User: What are the two starting sequences?

Expert: The target is a DUF3168 domain-containing protein, and the binder is an antibody Fv. Residues are numbered sequentially along each chain shown, not by an antibody scheme.

Target: MTLQRLKDLLLTITPSVFHYEPPDGQTGSYLVWAEDGESDAVHADGEKVECAITGTIDYFTTTENDPVVKQIETALDSYDGLAWYMNSIQNEKDTGYIHYEWIFEIDGAEEGEDDG
Starting binder: VH: QVQLQQPGADLVRPGVSVKLSCKASGYTFTNYRMNWVKQRPGQGLEWIGMIKPRLGTTRLSQKFKDKATLTVDKSSSTAYMQLSSPTSEDSAVYYCARPGRTPYSLQYWGQGTLVTVSA VL: DIVLTQSPASLTVSLGQRATISCRASKSVTVGSFILLEWYQQKPGQPPKLLIYRASRLASGIPARFSGSGSRTDFTLTINPVEADDVATYYCQQNVPGLATFGGGTKLEIK

Computed backbone of the complex, before any changes:
């Protein structure tokens, strides 16, 4: 549920949300999300509280001061159990895109639960 | 099982660009960033930059922005770093390194390539 | 660029004693709940080896006698007890925002 929840959250912002990479010929602004390919972050039986899912969200836009950037950050803030930070903002000369990258970590698979 | 294979040495003439390789095995190459780190003899570590193989996007430190170019060949699971216009200041060991569970902690390292820029 | 200043530049300790290595950042390396500071060990002729990530978490296969602590700008690597295999140079590293830098290194020797 953790990664599906992230995908669904991003889809509330834009329909152009892709897992791993965009399709060939993608135009306009788009989001890419991917987990880091951790070998056992979600599958460790009895070890869930010691495992986390990490990954990236990449947003590509030709719009300067794109308001979608803040919408992404607001959406990520609404996900209890997800921590994030802005890792980079770069102008990609070859494509003309402004490329935003966030790193995220979703702790444990257990969100909102605190036994004290 | 994660392995990053680098040639042990490369002898380079001044001004002749060199392309260093880092062949990855034991994991899905496109799922992880590849980082490059420089170490001059008797000196500390310097981060050069990284590349995300799936997207082809890169980030370089300001010092290396005009010195290094990072590329990948996804079909051979190989990362490359090209040094332009080498000088004696570029003589160093160059490591490739891959993150572990976080995108910024460098868990797996190649053995390094010793680049010697001869007069 | 964030500058990491390590101290001391070298230290000598007896086997079985505690070694403490400091890393000070010119700006905070804490972003939200993330502490983006790592420690590495490097022995001569070898690549660096990750010891600690996120300031205090042990990397895979690292013995518990290594520990890290600190926040924002001030960080410490502690080795307790020091063993002969710990002769090496130790580096801190930060990655905020996405531009990594290393400290100058601290050389540990056994007397």

User: What does the binding site look like?

Expert: It is rich in acids: E35, D36, E38 and D40 lie in or beside a loop, and D58, E101 and E105 sit on strands. Between them are greasy or aromatic residues (V32, F60, W84, Y85, I103) and polar ones (T56, N87, S88, Q90). The structures and binding effects discussed here are plausible, but all are computed and none is measured.

User: Start with heavy-chain K52I/P103I, in CDR-H2 and CDR-H3. Does it bring about stronger predicted binding than the baseline?

Expert: No; predicted binding matches the baseline, which stays. K52 pairs with the target's D58 and E101 and hydrogen-bonds T56, while I52 only grazes E101. The new I103 still packs on the target's own I103 and adds D36. Heavy-chain R54 also gains hydrogen bonds to Y20 and T56, which may offset the lost charge pairs.

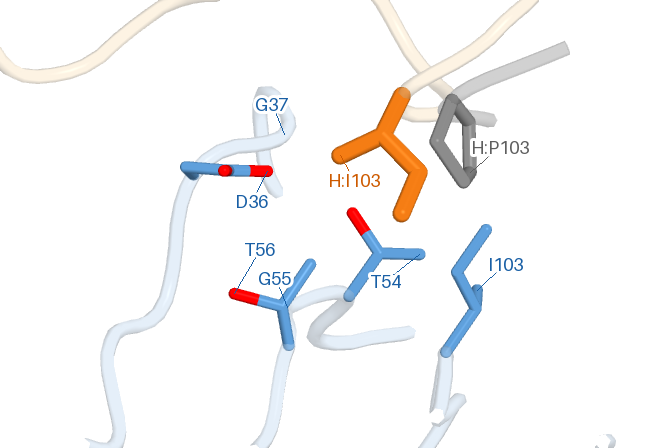
Heavy-chain P103I near the target's D36, T56 and I103, with the old side chain in gray, the new one in orange and the target in blue. Here and below, any dashes link polar atoms that lie close in one sampled model; some don't hold up in repeat predictions, and the text doesn't count them.

User: What verdict would you give heavy-chain L55Y with light-chain V31F, in CDR-H2 and CDR-L1?

Expert: Neutral; predicted binding is flat, and the baseline stays. L55 packs on D58, and the larger Y55 also reaches F60 and H99. F31 swaps Y85 for A83 and W84. But the whole pose shifts: heavy-chain R33 loses its E101 salt bridge, and K52 trades D58 for D36. The added aromatic contact is probably balanced by those losses.

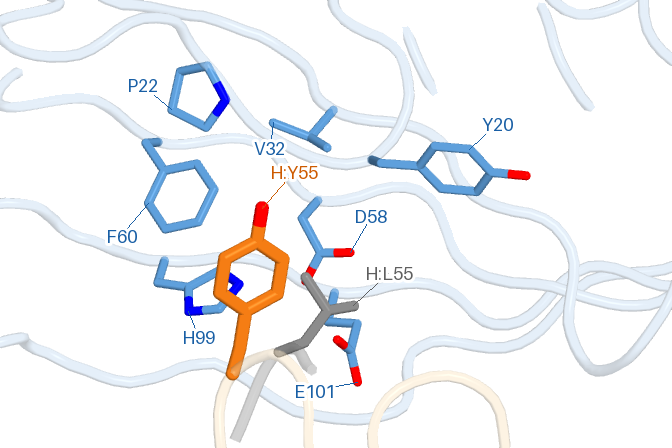
Heavy-chain L55Y beside the target's D58, F60 and H99, with the old binder laid onto the new pose.

User: Any predicted penalty from heavy-chain Y32A/L55G, in CDR-H1 and CDR-H2?

Expert: Yes, a plain one, so the baseline stays. Y32 packs on G37 and hydrogen-bonds its backbone, and L55 packs on D58. A32 and G55 hold no lasting contact with the target, presumably because so little side chain is left. Light-chain P97 gains packing on Y85 and N87, but that doesn't rescue the design. The pair can't be split into separate blame.

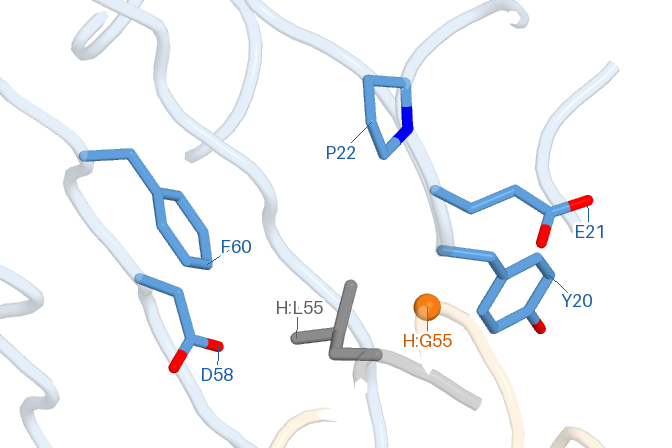
Heavy-chain L55G near the target's Y20, E21, D58 and F60.

User: Consider heavy-chain K52H with light-chain L36M, which starts out packed on Y85. Does it raise, lower or preserve predicted binding?

Expert: It lowers it by a large margin, and the baseline stays. The model doesn't settle on a reliable arrangement, so the new contacts can't be read. Losing lysine's charge near D58 and E101 could matter, but K52I came out level in its own pair, so the cause stays open.

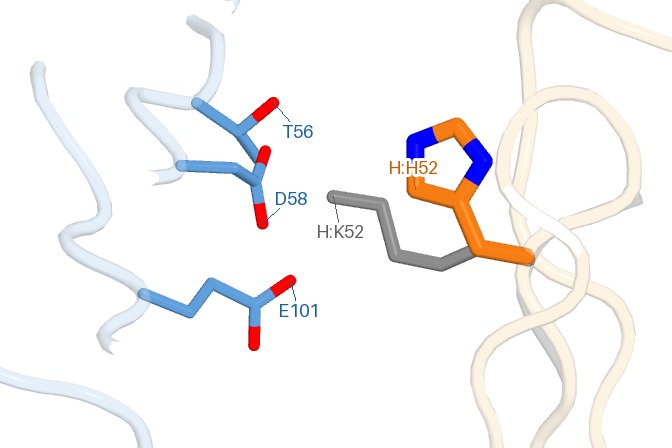
Heavy-chain K52H near the target's T56, D58 and E101.

User: Next, heavy-chain Y32H alone. Is stronger binding predicted than for the baseline?

Expert: No; the two are predicted to be about equal, and the baseline stays. Y32's packing on G37 and hydrogen bond to that residue's backbone give way to a hydrogen bond from H32 to the backbone of D36. Heavy-chain R59 also stops packing on S88. Histidine is both aromatic and polar, which may be why it can stand in for tyrosine here.

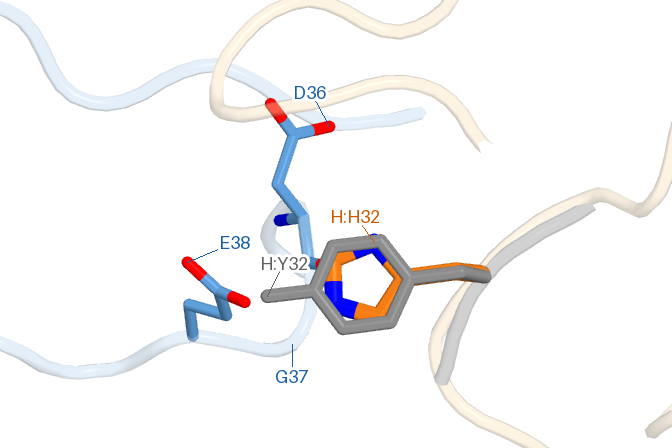
Heavy-chain Y32H near the target's D36, G37 and E38.

User: What verdict for heavy-chain P103L with light-chain P97Y, both in CDR3 loops?

Expert: Neutral again; no predicted change, and the baseline stays. P103 packs on the target's I103; L103 keeps that and spreads to D36, G55 and T56. Y97, like the proline before it, makes only marginal contact around N87. R59 loses its packing on S88. The larger greasy contact seems to bring no net gain.

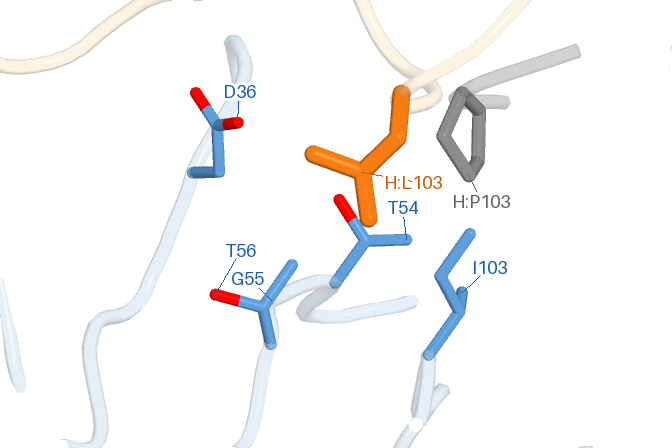
Heavy-chain P103L near the target's D36, G55, T56 and I103.

User: Any predicted penalty from heavy-chain L55R with light-chain F34W?

Expert: Yes, a severe one; the baseline stays. L55 packs on D58, and F34, in CDR-L1, packs on A83, W84, Y85 and E105. With both replaced, no dependable pose emerges, so contacts can't explain the drop. Tryptophan's extra bulk may not fit at position 34, but R55 could equally be at fault.

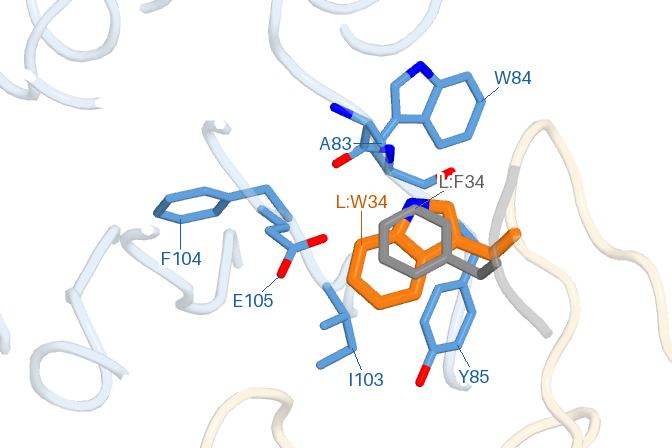
Light-chain F34W near the target's A83, W84, Y85 and E105.

User: Consider heavy-chain R101S, in CDR-H3, with light-chain P97D. Does predicted binding rise, fall or hold?

Expert: It rises, and this design becomes the baseline. R101 packs on A41, whereas S101 makes a hydrogen bond from its backbone to T54. D97 only brushes N87 and S88. Heavy-chain R59 gains a hydrogen bond to Q90. The small serine may let the loop sit better, but the two mutations aren't tested apart.

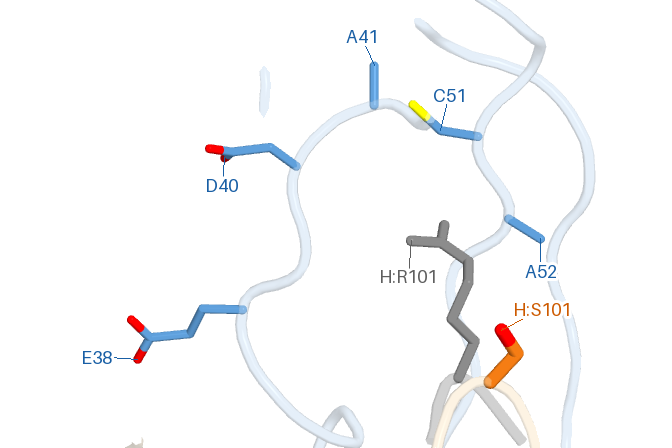
Heavy-chain R101S near the target's E38, D40 and A41.

User: On that new baseline, heavy-chain T102H alone. Is predicted binding stronger?

Expert: Yes, stronger, and the mutation is carried forward. T102 has no lasting contact, while H102 hydrogen-bonds Y85, probably because histidine is larger and still polar. Nearby, R33 adds a salt bridge with D36 and a hydrogen bond to T56, and Y32 packs on E38.

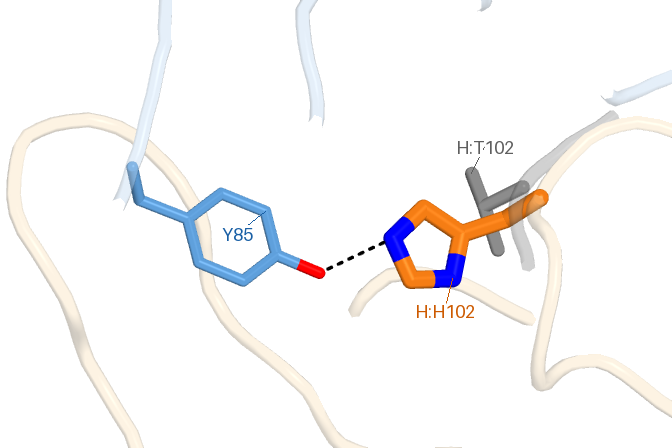
Heavy-chain T102H beside the target's Y85.

User: What verdict for heavy-chain R33D with light-chain F34I?

Expert: Unfavourable; predicted binding goes down sharply, and the baseline stays. R33, in CDR-H1, pairs with D36 and E101, and F34 fills the patch around W84 and Y85. The model gives no trustworthy pose for the pair. Aspartate would put negative charge near two acids, so repulsion is a likely factor, though losing the aromatic ring may also count.

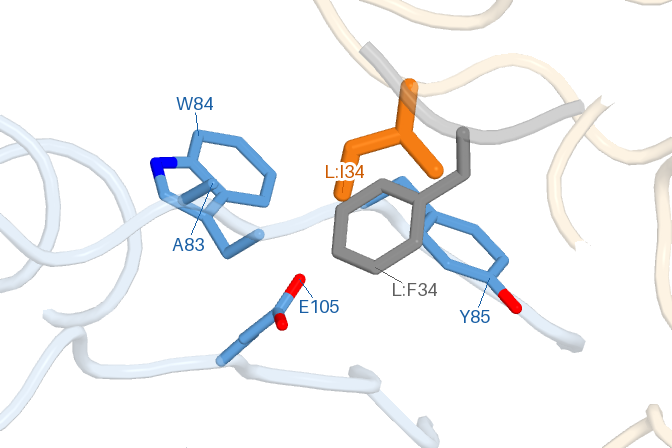
Light-chain F34I near the target's A83, W84, Y85 and E105.

User: Any predicted penalty from heavy-chain R59Q alone, in CDR-H2?

Expert: Yes, a clear one, and the baseline stays. R59 packs on S88 and Q90 and hydrogen-bonds Q90. Q59 keeps only the packing on Q90, probably because it is shorter. R33 also loses its hydrogen bond to T56.

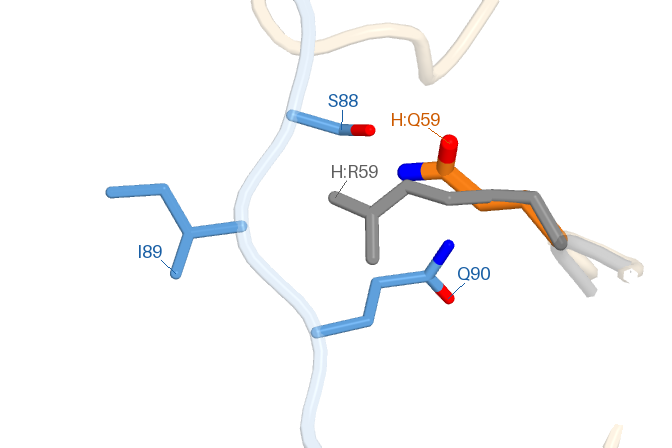
Heavy-chain R59Q near the target's S88, I89 and Q90.

User: Consider heavy-chain R33S with light-chain V31P. Does it raise, lower or preserve predicted binding?

Expert: It lowers it greatly, so the baseline stays. S33 has no lasting contact, so the salt bridges with D36 and E101 vanish. P31 still packs on Y85, as V31 does. Contacts to E38 from heavy-chain G100 and Y108 go too. Losing the positive charge at 33 is the likelier cause, though the pair leaves some doubt.

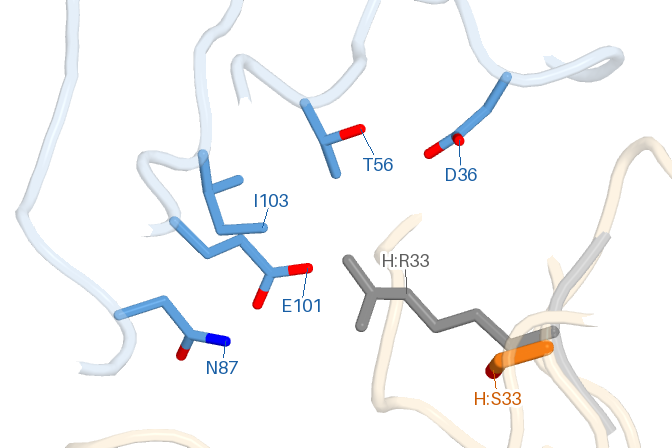
Heavy-chain R33S near the target's D36, T56 and E101.

User: Does heavy-chain Y104H with light-chain N95S, both in CDR3 loops, bring stronger predicted binding?

Expert: No; it is expected to bind about as well as the baseline, which stays. Y104 makes only slight contact, while H104 hydrogen-bonds Y85 and N87 and packs on I103. S95 just brushes N87. Against those gains, R33 loses its links to D36 and T56, and G100 loses its hydrogen bond with E38. The two sides plausibly cancel.

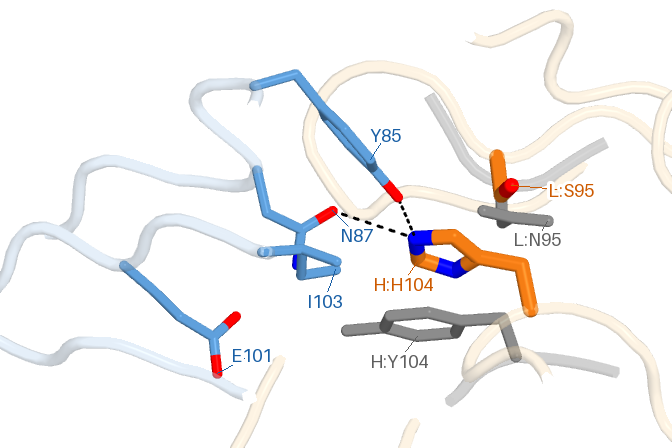
Heavy-chain Y104H and light-chain N95S near the target's Y85, N87, E101 and I103.

User: What verdict for heavy-chain N31K/Y108H, in CDR-H1 and CDR-H3?

Expert: Favourable; predicted binding goes up, and this becomes the baseline. N31 hardly meets the target, whereas K31 packs on E35 and D36, where a positive charge should be welcome. H108 keeps Y108's hydrogen bond to E38 but not its packing. R54 gains a salt bridge with D58. Credit can't be divided between the two mutations.

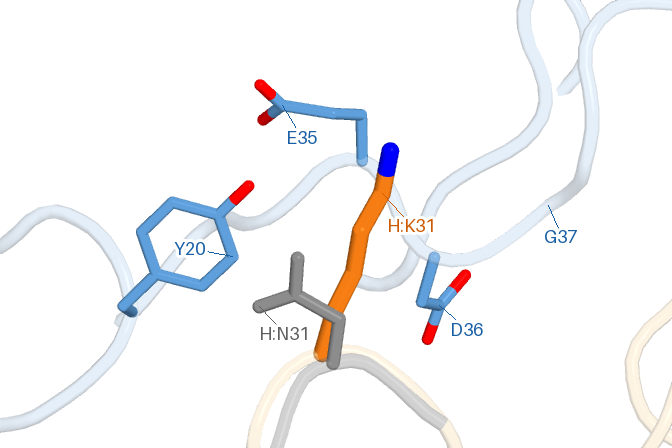
Heavy-chain N31K near the target's Y20, E35 and D36.

User: From there, any predicted penalty for heavy-chain R98E/P103W, both in CDR-H3?

Expert: Yes, a heavy one; the baseline stays. R98 forms a salt bridge with E38, and E98 has no lasting contact, as expected when two negative charges meet. W103 gains D36, T56 and E101 but leaves T54. R33 loses D36 and T56, and G100 loses E38. Tryptophan's share of the blame is unclear.

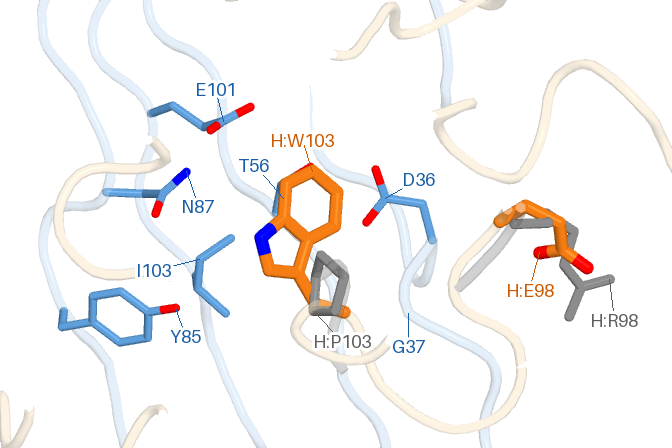
Heavy-chain R98E and P103W near the target's D36, T56, E101 and I103.

User: Consider heavy-chain R59F with light-chain R57D, in CDR-H2 and CDR-L2. Up, down or level?

Expert: Far down in the prediction, so the baseline stays. F59 keeps S88 but loses Q90, including the hydrogen bond. R57 packs on V42 and pairs with E105; D57 does neither, and its negative charge is poorly suited to a spot near E105. H102 also loses Y85. Either mutation could be responsible.

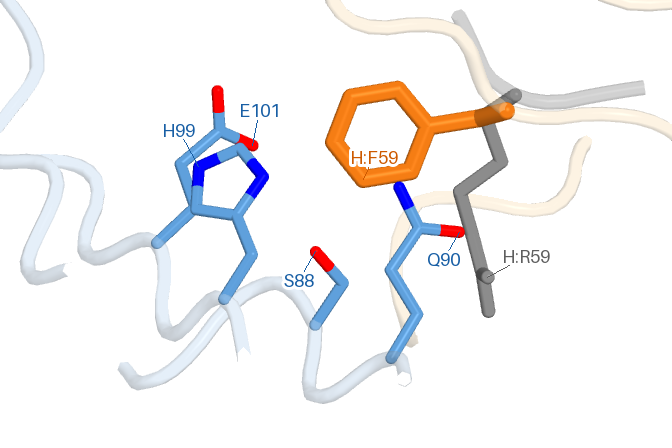
Heavy-chain R59F near the target's S88 and Q90.

User: And heavy-chain Y32N/K52H: is stronger binding predicted?

Expert: No, much weaker, and the baseline stays. Y32 packs on D36, G37 and E38, but N32 just grazes G37. K52 pairs with D58 and E101, but H52 only skims E101. L55 also loses E21 and V32. Losing an aromatic ring and a firm positive charge together probably hurts, but neither is isolated.

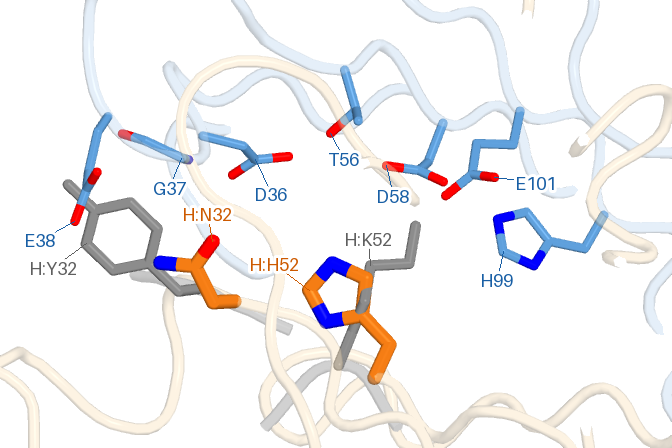
Heavy-chain Y32N and K52H near the target's D36, G37, E38, D58 and E101.

User: So which design ends up best?

Expert: The one that adds heavy-chain N31K/Y108H to R101S, T102H and light-chain P97D. It is predicted to bind far better than the starting antibody.

Best design: VH: QVQLQQPGADLVRPGVSVKLSCKASGYTFTKYRMNWVKQRPGQGLEWIGMIKPRLGTTRLSQKFKDKATLTVDKSSSTAYMQLSSPTSEDSAVYYCARPGSHPYSLQHWGQGTLVTVSA VL: DIVLTQSPASLTVSLGQRATISCRASKSVTVGSFILLEWYQQKPGQPPKLLIYRASRLASGIPARFSGSGSRTDFTLTINPVEADDVATYYCQQNVDGLATFGGGTKLEIK

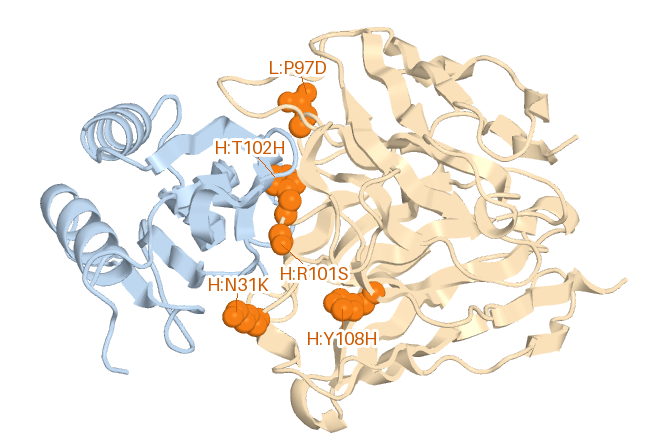
The whole complex, with the target in pale blue, the binder in pale orange and the side chains that differ from the start as orange spheres.

User: What does this target want from a binder?

Expert: The predictions favor positive charge facing its acids. On the heavy chain, that means arginine at 33 for D36 and E101, arginine at 98 for E38, and lysine at 31 near E35 and D36. Lysine at 52 suits D58 and E101, but isoleucine came out level there in one pair. On the light chain, R57 pairs with E105. Acidic replacements at heavy-chain 33 and 98 and light-chain 57 all sat in designs that fell far, though always alongside another mutation.

Reach and shape matter as well. Heavy-chain R59 is best kept for S88 and Q90, since glutamine alone weakens predicted binding. Histidine at 102 helps by itself, through Y85. Position 32 seems to want an aromatic ring: histidine holds level, while alanine and asparagine appear in weaker pairs. Position 55 accepts leucine or tyrosine, while glycine and arginine appear in losing pairs. Position 103 tolerates proline, isoleucine or leucine. Light-chain F34 looks worth keeping against W84 and Y85, as both replacements were in designs that failed badly.

So avoid acids facing the acidic patch, and avoid trimming side chains that already reach the target. Extra contacts alone are no promise of a better prediction.